User: The target is a BppU N-terminal domain-containing protein from Ruminococcus.

Target sequence: MQSIKFYDELPDMEFTAGDTLKTFVVEANMDLRGTRMFVILARKTNPVEEVLSVECTLVNDRTYKVQLTSAHTKGLSEGLYEMHFSLRAPDGINHYDKLRGDVYVHAAGGDANG

Starting minibinder: MKNNKDSIELIFRFLYQSKDGDNPMIHEIAVQLDLKTGKSKILYVSDGYPDEDYEKFLEEVEEL

Predicted complex (target, then binder):
Amino acid sequence: MQSIKFYDELPDMEFTAGDTLKTFVVEANMDLRGTRMFVILARKTNPVEEVLSVECTLVNDRTYKVQLTSAHTKGLSEGLYEMHFSLRAPDGINHYDKLRGDVYVHAAGGDANG
Amino acid sequence: MKNNKDSIELIFRFLYQSKDGDNPMIHEIAVQLDLKTGKSKILYVSDGYPDEDYEKFLEEVEEL
Repeated sequence: MQSIKFYDELPDMEFTAGDTLKTFVVEANMDLRGTRMFVILARKTNPVEEVLSVECTLVNDRTYKVQLTSAHTKGLSEGLYEMHFSLRAPDGINHYDKLRGDVYVHAAGGDANG
Repeated sequence: MKNNKDSIELIFRFLYQSKDGDNPMIHEIAVQLDLKTGKSKILYVSDGYPDEDYEKFLEEVEEL
């Protein structure tokens, strides 16, 4: 039995509003053609508020990639967010919202000239 | 068999910068998703490894 983190989630992450993040890559052990995948970012407010949903690109029959660019991140307020990935089945009905992780977003230092 | 219609394994690879760390690390998280129930289970999480391996990995992905 391999060692798994206490929480069933992505490692904690942080970035600054306006950053372009490194590409996320998801590989599967089976054919993903016909599915859709999204990375979703939500403010950890009460209730949780989804602020961003970015569709991943299937680059071969088993691999998705996605990049959160500065255009995606520049409008984010400083604070704690939750990120997760959503895999949608080919039938368009079933979807699986998995792999949640905390993300702290730092305010952009130079987004305003003051 | 892994392709037995009941589950799928997903491996997430991403670069993150820790709250206290200076060196971004590449992580792999393997997840088993039960397609009948929609429940998931983390199978393993790799230790981080150097950024140079991630750049090579990205080049391979972009060639796809």

Reply: All structures and outcomes here are computed predictions, untested by experiment.

User: What do the binder replacements N3→L and E9→D do?

Reply: They are expected to enhance affinity. The starting design has no reliable placement, but now binder D9 hydrogen-bonds to target N29, including backbone to backbone, and loop residue L3 rests against target M30. Either could help anchor the binder's first strand. This mutant becomes the baseline.

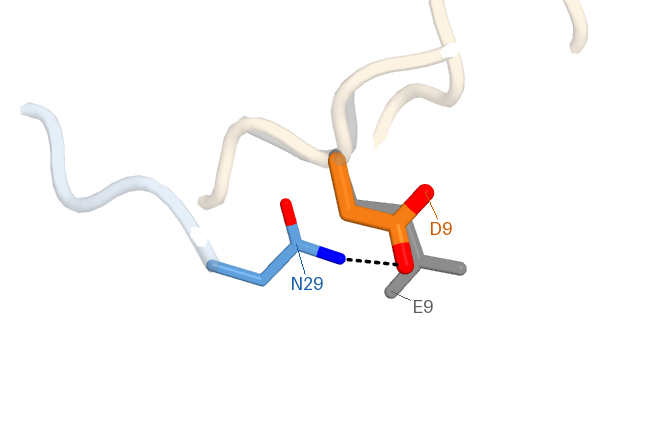
E9→D beside target N29, with the old side chain gray, the new one orange and target residues blue. Each close-up shows one of several predicted models, with close polar atoms joined by dashes; some don't hold up in repeat predictions, and the text doesn't count them.

User: What about L10→E, F14→A and L33→D?

Reply: This mutant is predicted to bind far more weakly and is dropped. In the baseline, binder L10 meets target V26 and A28, F14 meets target L10, P11 and F24, and L33 meets target Y96 and K98. The mutant cannot be placed reliably, plausibly because charging or shrinking these side chains removes hydrophobic packing.

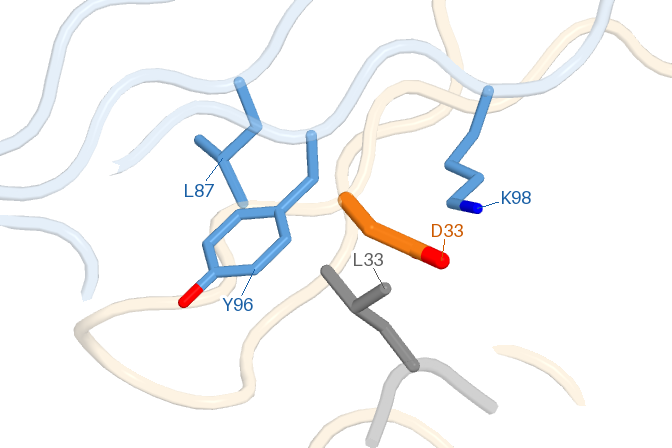
L33→D laid onto the baseline pose, near target L87, Y96 and K98.

User: And K19→Y, D34→S and E62→Q?

Reply: They are expected to reduce affinity greatly, so the baseline stays. Binder K19 originally lies against target E14, while D34 and E62 graze target Y96 and K65, respectively. No dependable pose remains, and these modest contacts do not explain so large a loss.

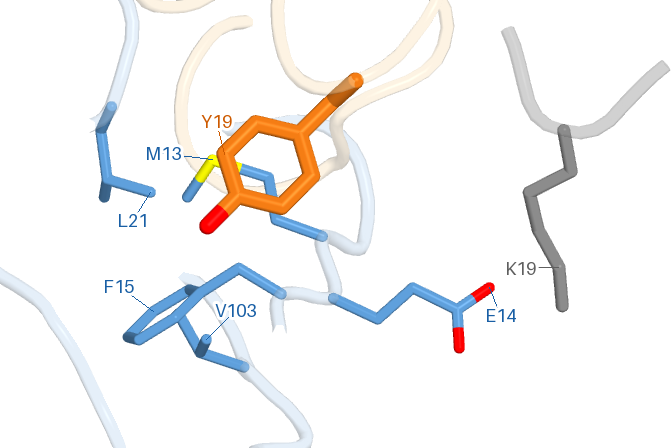
K19→Y laid onto the baseline pose, near target M13, E14 and F15.

User: How do L10→P, L15→S and Y16→H fare?

Reply: The mutant is a poorer predicted binder and is set aside. Its placement is uncertain, whereas the original residues contact target V26, A28, K22 and M13, with binder Y16 hydrogen-bonding to the target's D12 backbone. All three sit in the first strand, which proline may distort.

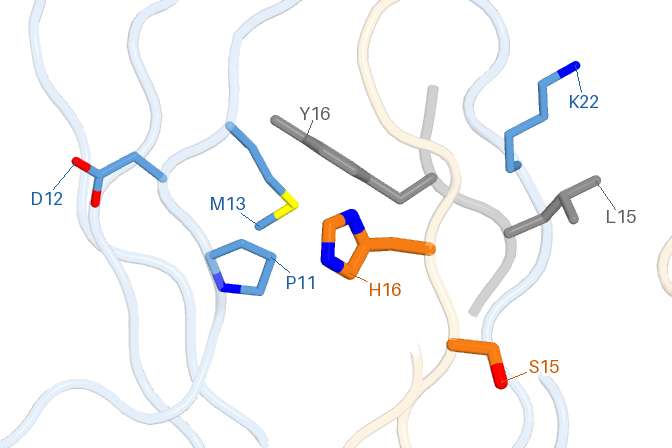
Y16→H and L15→S laid onto the baseline pose, near target D12, M13 and K22.

User: What happens with F14→Y, L15→V and I42→V?

Reply: Predicted affinity is about the same, and none is kept. Binder Y14 retains the ring's contacts and adds target M13. V15 trades target K22 for a backbone hydrogen bond with T23, while V42 loosens contact with target E9. New contacts need not bring a net gain.

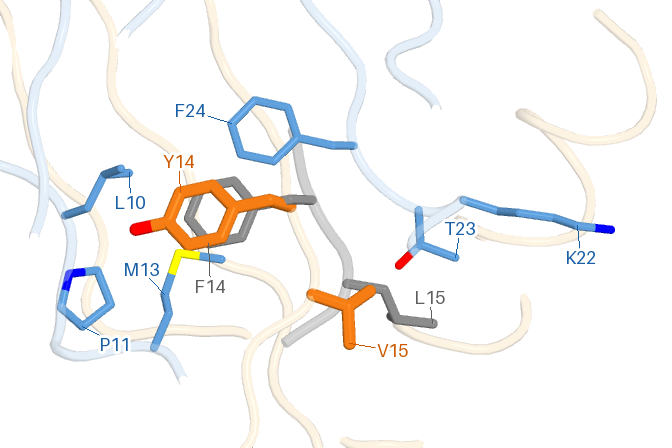
F14→Y and L15→V with target M13, K22, T23 and F24.

User: What of K2→I, R13→K and V45→E?

Reply: This mutant is predicted to bind more tightly and becomes the baseline. Like arginine, binder K13 pairs with the target's V25 backbone and forms a salt bridge with E27, but it also nestles against both, perhaps fitting better. Binder I2 brushes target M30, and position 45 makes no lasting contact either way.

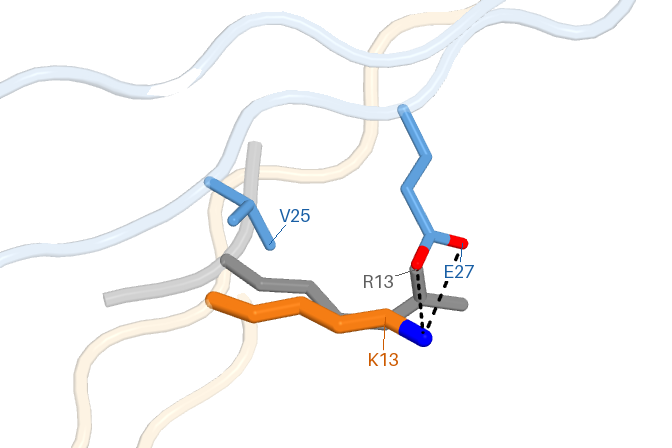
R13→K with target V25 and E27.

User: How about I29→A, E45→Q and V61→A?

Reply: These are expected to reduce affinity and are discarded. The pose shifts: binder A29 loses target L10, and helix residue A61 loses packing against target V59 and K65, though its hydrogen bond to K65 survives. The smaller side chains probably cost more than Q45 gains by reaching target F6.

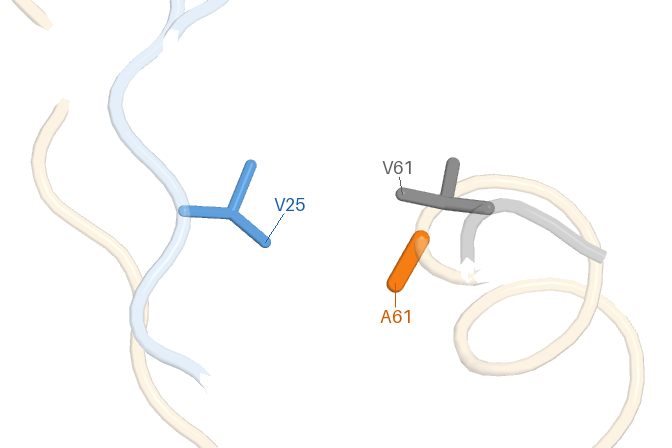
V61→A near target V25, with the old binder laid onto the new pose.

User: And M1→S, I11→V and L64→Q?

Reply: The result is a better predicted binder, so all three carry forward. Binder V11 keeps the backbone pairing with target E27, Q64 moves from target V59 to N60, and S1 gives up a faint contact with target R33. The gain may arise elsewhere, as binder I2 and L3 now reach target P90, and Y54 hydrogen-bonds to the target's T23 backbone.

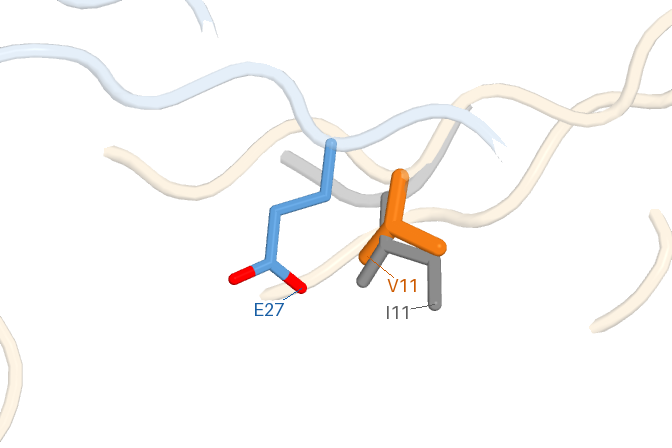
I11→V with target E27.

User: What does I26→V do alone?

Reply: It leaves predicted affinity essentially unchanged. Neither side chain at this second-strand position touches the target consistently. Binder Y54 gains a hydrogen bond to the target's V25 backbone without evident benefit, and the baseline keeps I26.

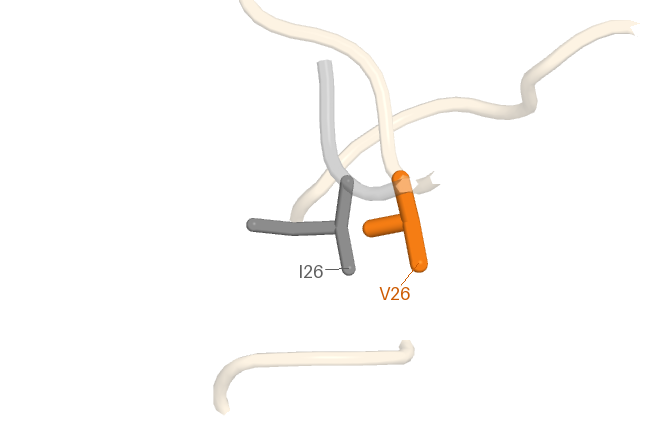
I26→V, with no target residue close enough to draw.

User: What about L33→Q, V61→D and Q64→Y?

Reply: The mutant is predicted to bind more weakly, and the baseline stands. Binder Q33 hydrogen-bonds to target D97 and K98 but loses Y96, while D61 and Y64 let go of target V59 and N60. The new polar bonds apparently cannot make up for the lost contacts.

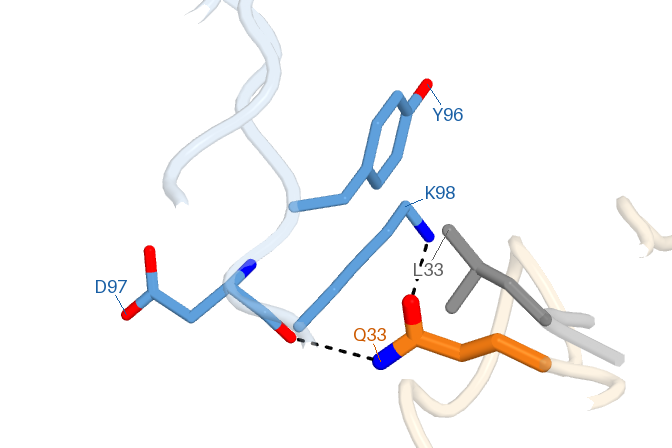
L33→Q with target Y96, D97 and K98.

User: And E55→M?

Reply: This replacement is expected to enhance affinity and is kept. The binder's helix loses a salt bridge to target K22, and M55 finds no steady partner. However, the pose shifts, bringing binder K13, F14 and F57 against target V25, I4 and T63, respectively, while other helix contacts lapse. The benefit is therefore probably indirect.

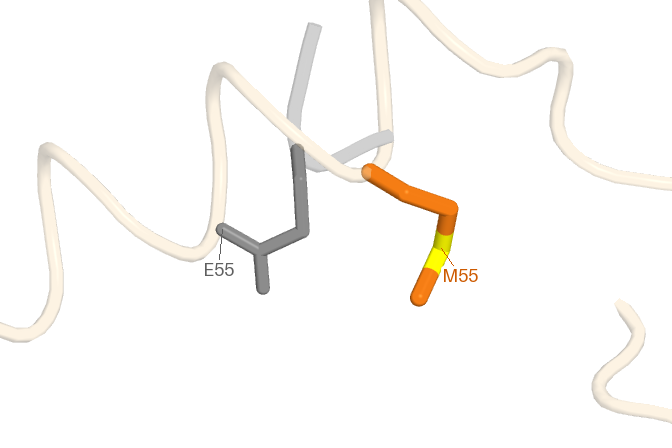
E55→M, with the old binder laid onto the new pose and no target residue close enough to draw.

User: How do A30→G and L58→M fare?

Reply: Together they give a better predicted binder, the new baseline. Where helix residue L58 only skims target V25, M58 settles against both T23 and V25, perhaps through its longer, flexible side chain. Binder position 30 stays out of contact, but its effect cannot be separated.

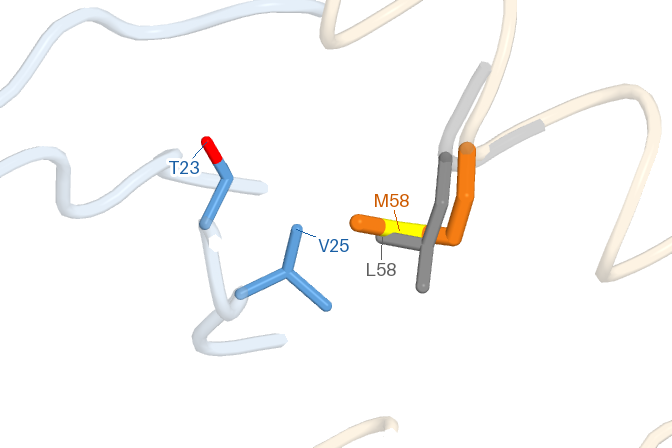
L58→M with target T23 and V25.

User: What comes of L10→M and E62→I?

Reply: They are expected to reduce affinity, so neither stays. Binder M10 keeps target V26 and A28 and adds D97. I62 still touches target T23 but cannot make glutamate's hydrogen bond. That loss, or a poorer fit of methionine, could be responsible.

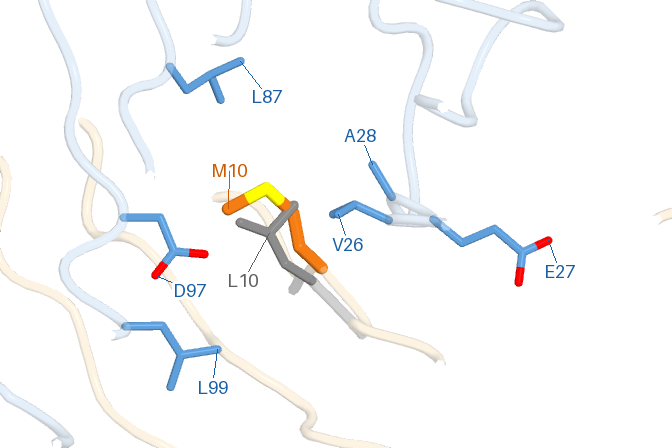
L10→M with target V26, A28 and D97.

User: And S7→R, L33→V and S40→M?

Reply: Predicted binding hardly changes, and the baseline remains. Binder R7 grazes target M30 just as serine does. The shorter V33 withdraws from target Y96, while M40 makes fuller contact along target D97, K98 and L99, so the effects may cancel.

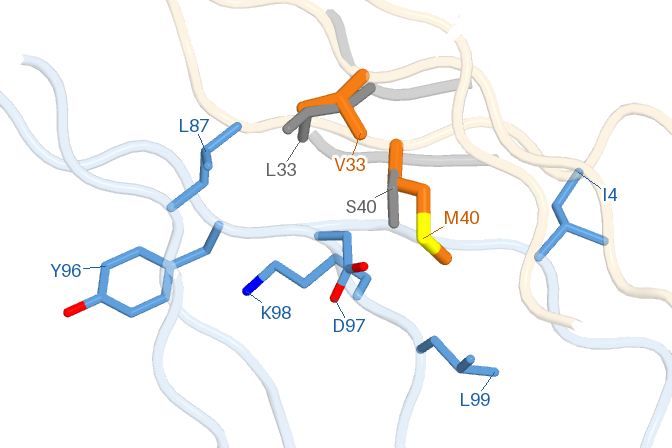
S40→M and L33→V with target Y96, D97, K98 and L99.

User: What about K13→I and L15→D?

Reply: This is a poorer predicted binder and is not adopted. Binder I13 preserves the backbone pairing with target V25 but forfeits the salt bridge to E27. That seems the likelier cause, though D15, now closer against target K22, may contribute because aspartate generally suits strands poorly.

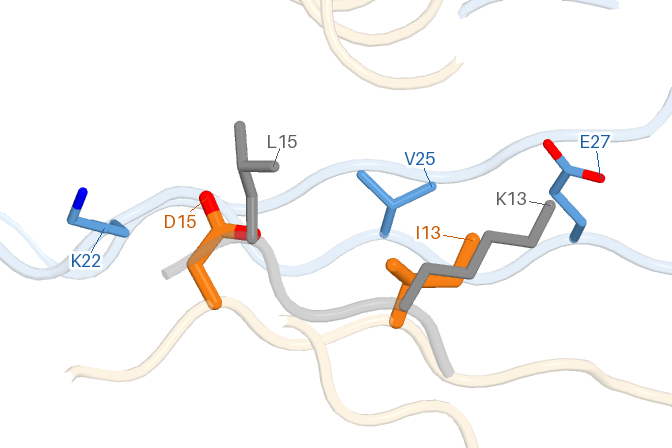
K13→I and L15→D with target K22, V25 and E27.

User: What happens with V11→P, E45→A and M58→Q?

Reply: The mutant is predicted to bind much more weakly and is dropped. Binder P11 retains a backbone hydrogen bond with target E27, but proline cannot donate one and may strain the strand, where K13 loses its salt bridge. Binder Q58 swaps packing against target T23 and V25 for a hydrogen bond to T23, and A45 loses a glancing contact with target E9.

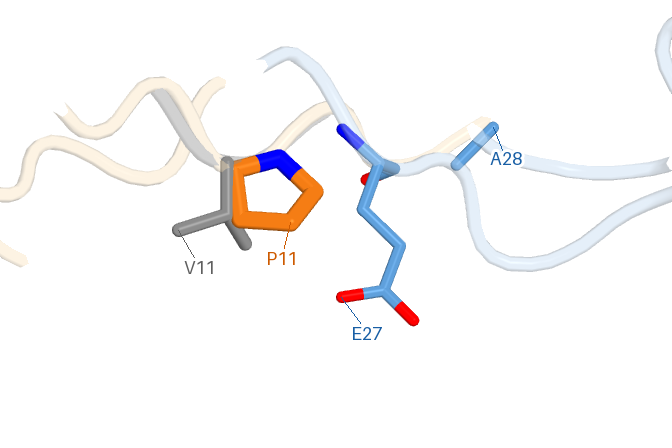
V11→P with target E27 and A28.

User: How about L33→I and Y54→F?

Reply: The pair is expected to enhance affinity and is kept. Binder I33 holds target Y96 and adds L99. F54 sits against target V25, where tyrosine only brushes V25 and E27. Both plausibly improve hydrophobic fit.

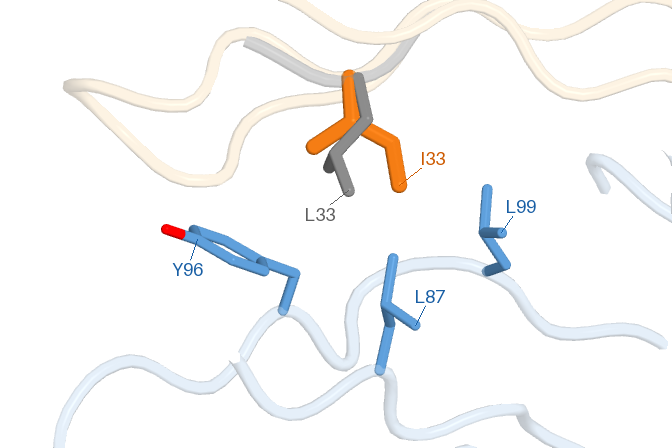
L33→I with target L87, Y96 and L99.

User: Which design is best overall, and what does this target want?

Reply: That last mutant is best, and is predicted to bind far more tightly than the start.

Final sequence: SILNKDSIDLVFKFLYQSKDGDNPMIHEIGVQIDLKTGKSKILYESDGYPDEDFMKFMEEVEEQ

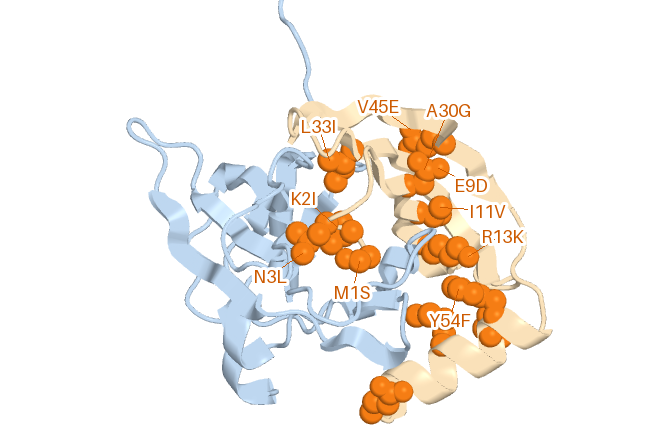
The final complex, with the target pale blue, the binder pale orange and side chains that differ from the start as orange spheres.

The predictions favor a binder strand whose D9, V11 and K13 pair with the backbone of target N29, E27 and V25, with a positive charge at position 13 for target E27. Along that strand, hydrophobic I8, L10, F12 and F14 cover target F24, V26, A28, M30, F85 and L99.

Around it, they favor nonpolar side chains: binder I2 and L3 by target P90, I33 against target Y96 and L99, and F54, F57 and M58 around target V25. Further along the helix, binder V61 meets target K65, and E62 hydrogen-bonds to target T23.

They disfavor proline in the pairing strand, loss of the charge at binder position 13, polar residues at 10, 33 or 58, alanine at 14 or 61, and replacing E62. These warnings are inferences, since each comes from mutants with several replacements.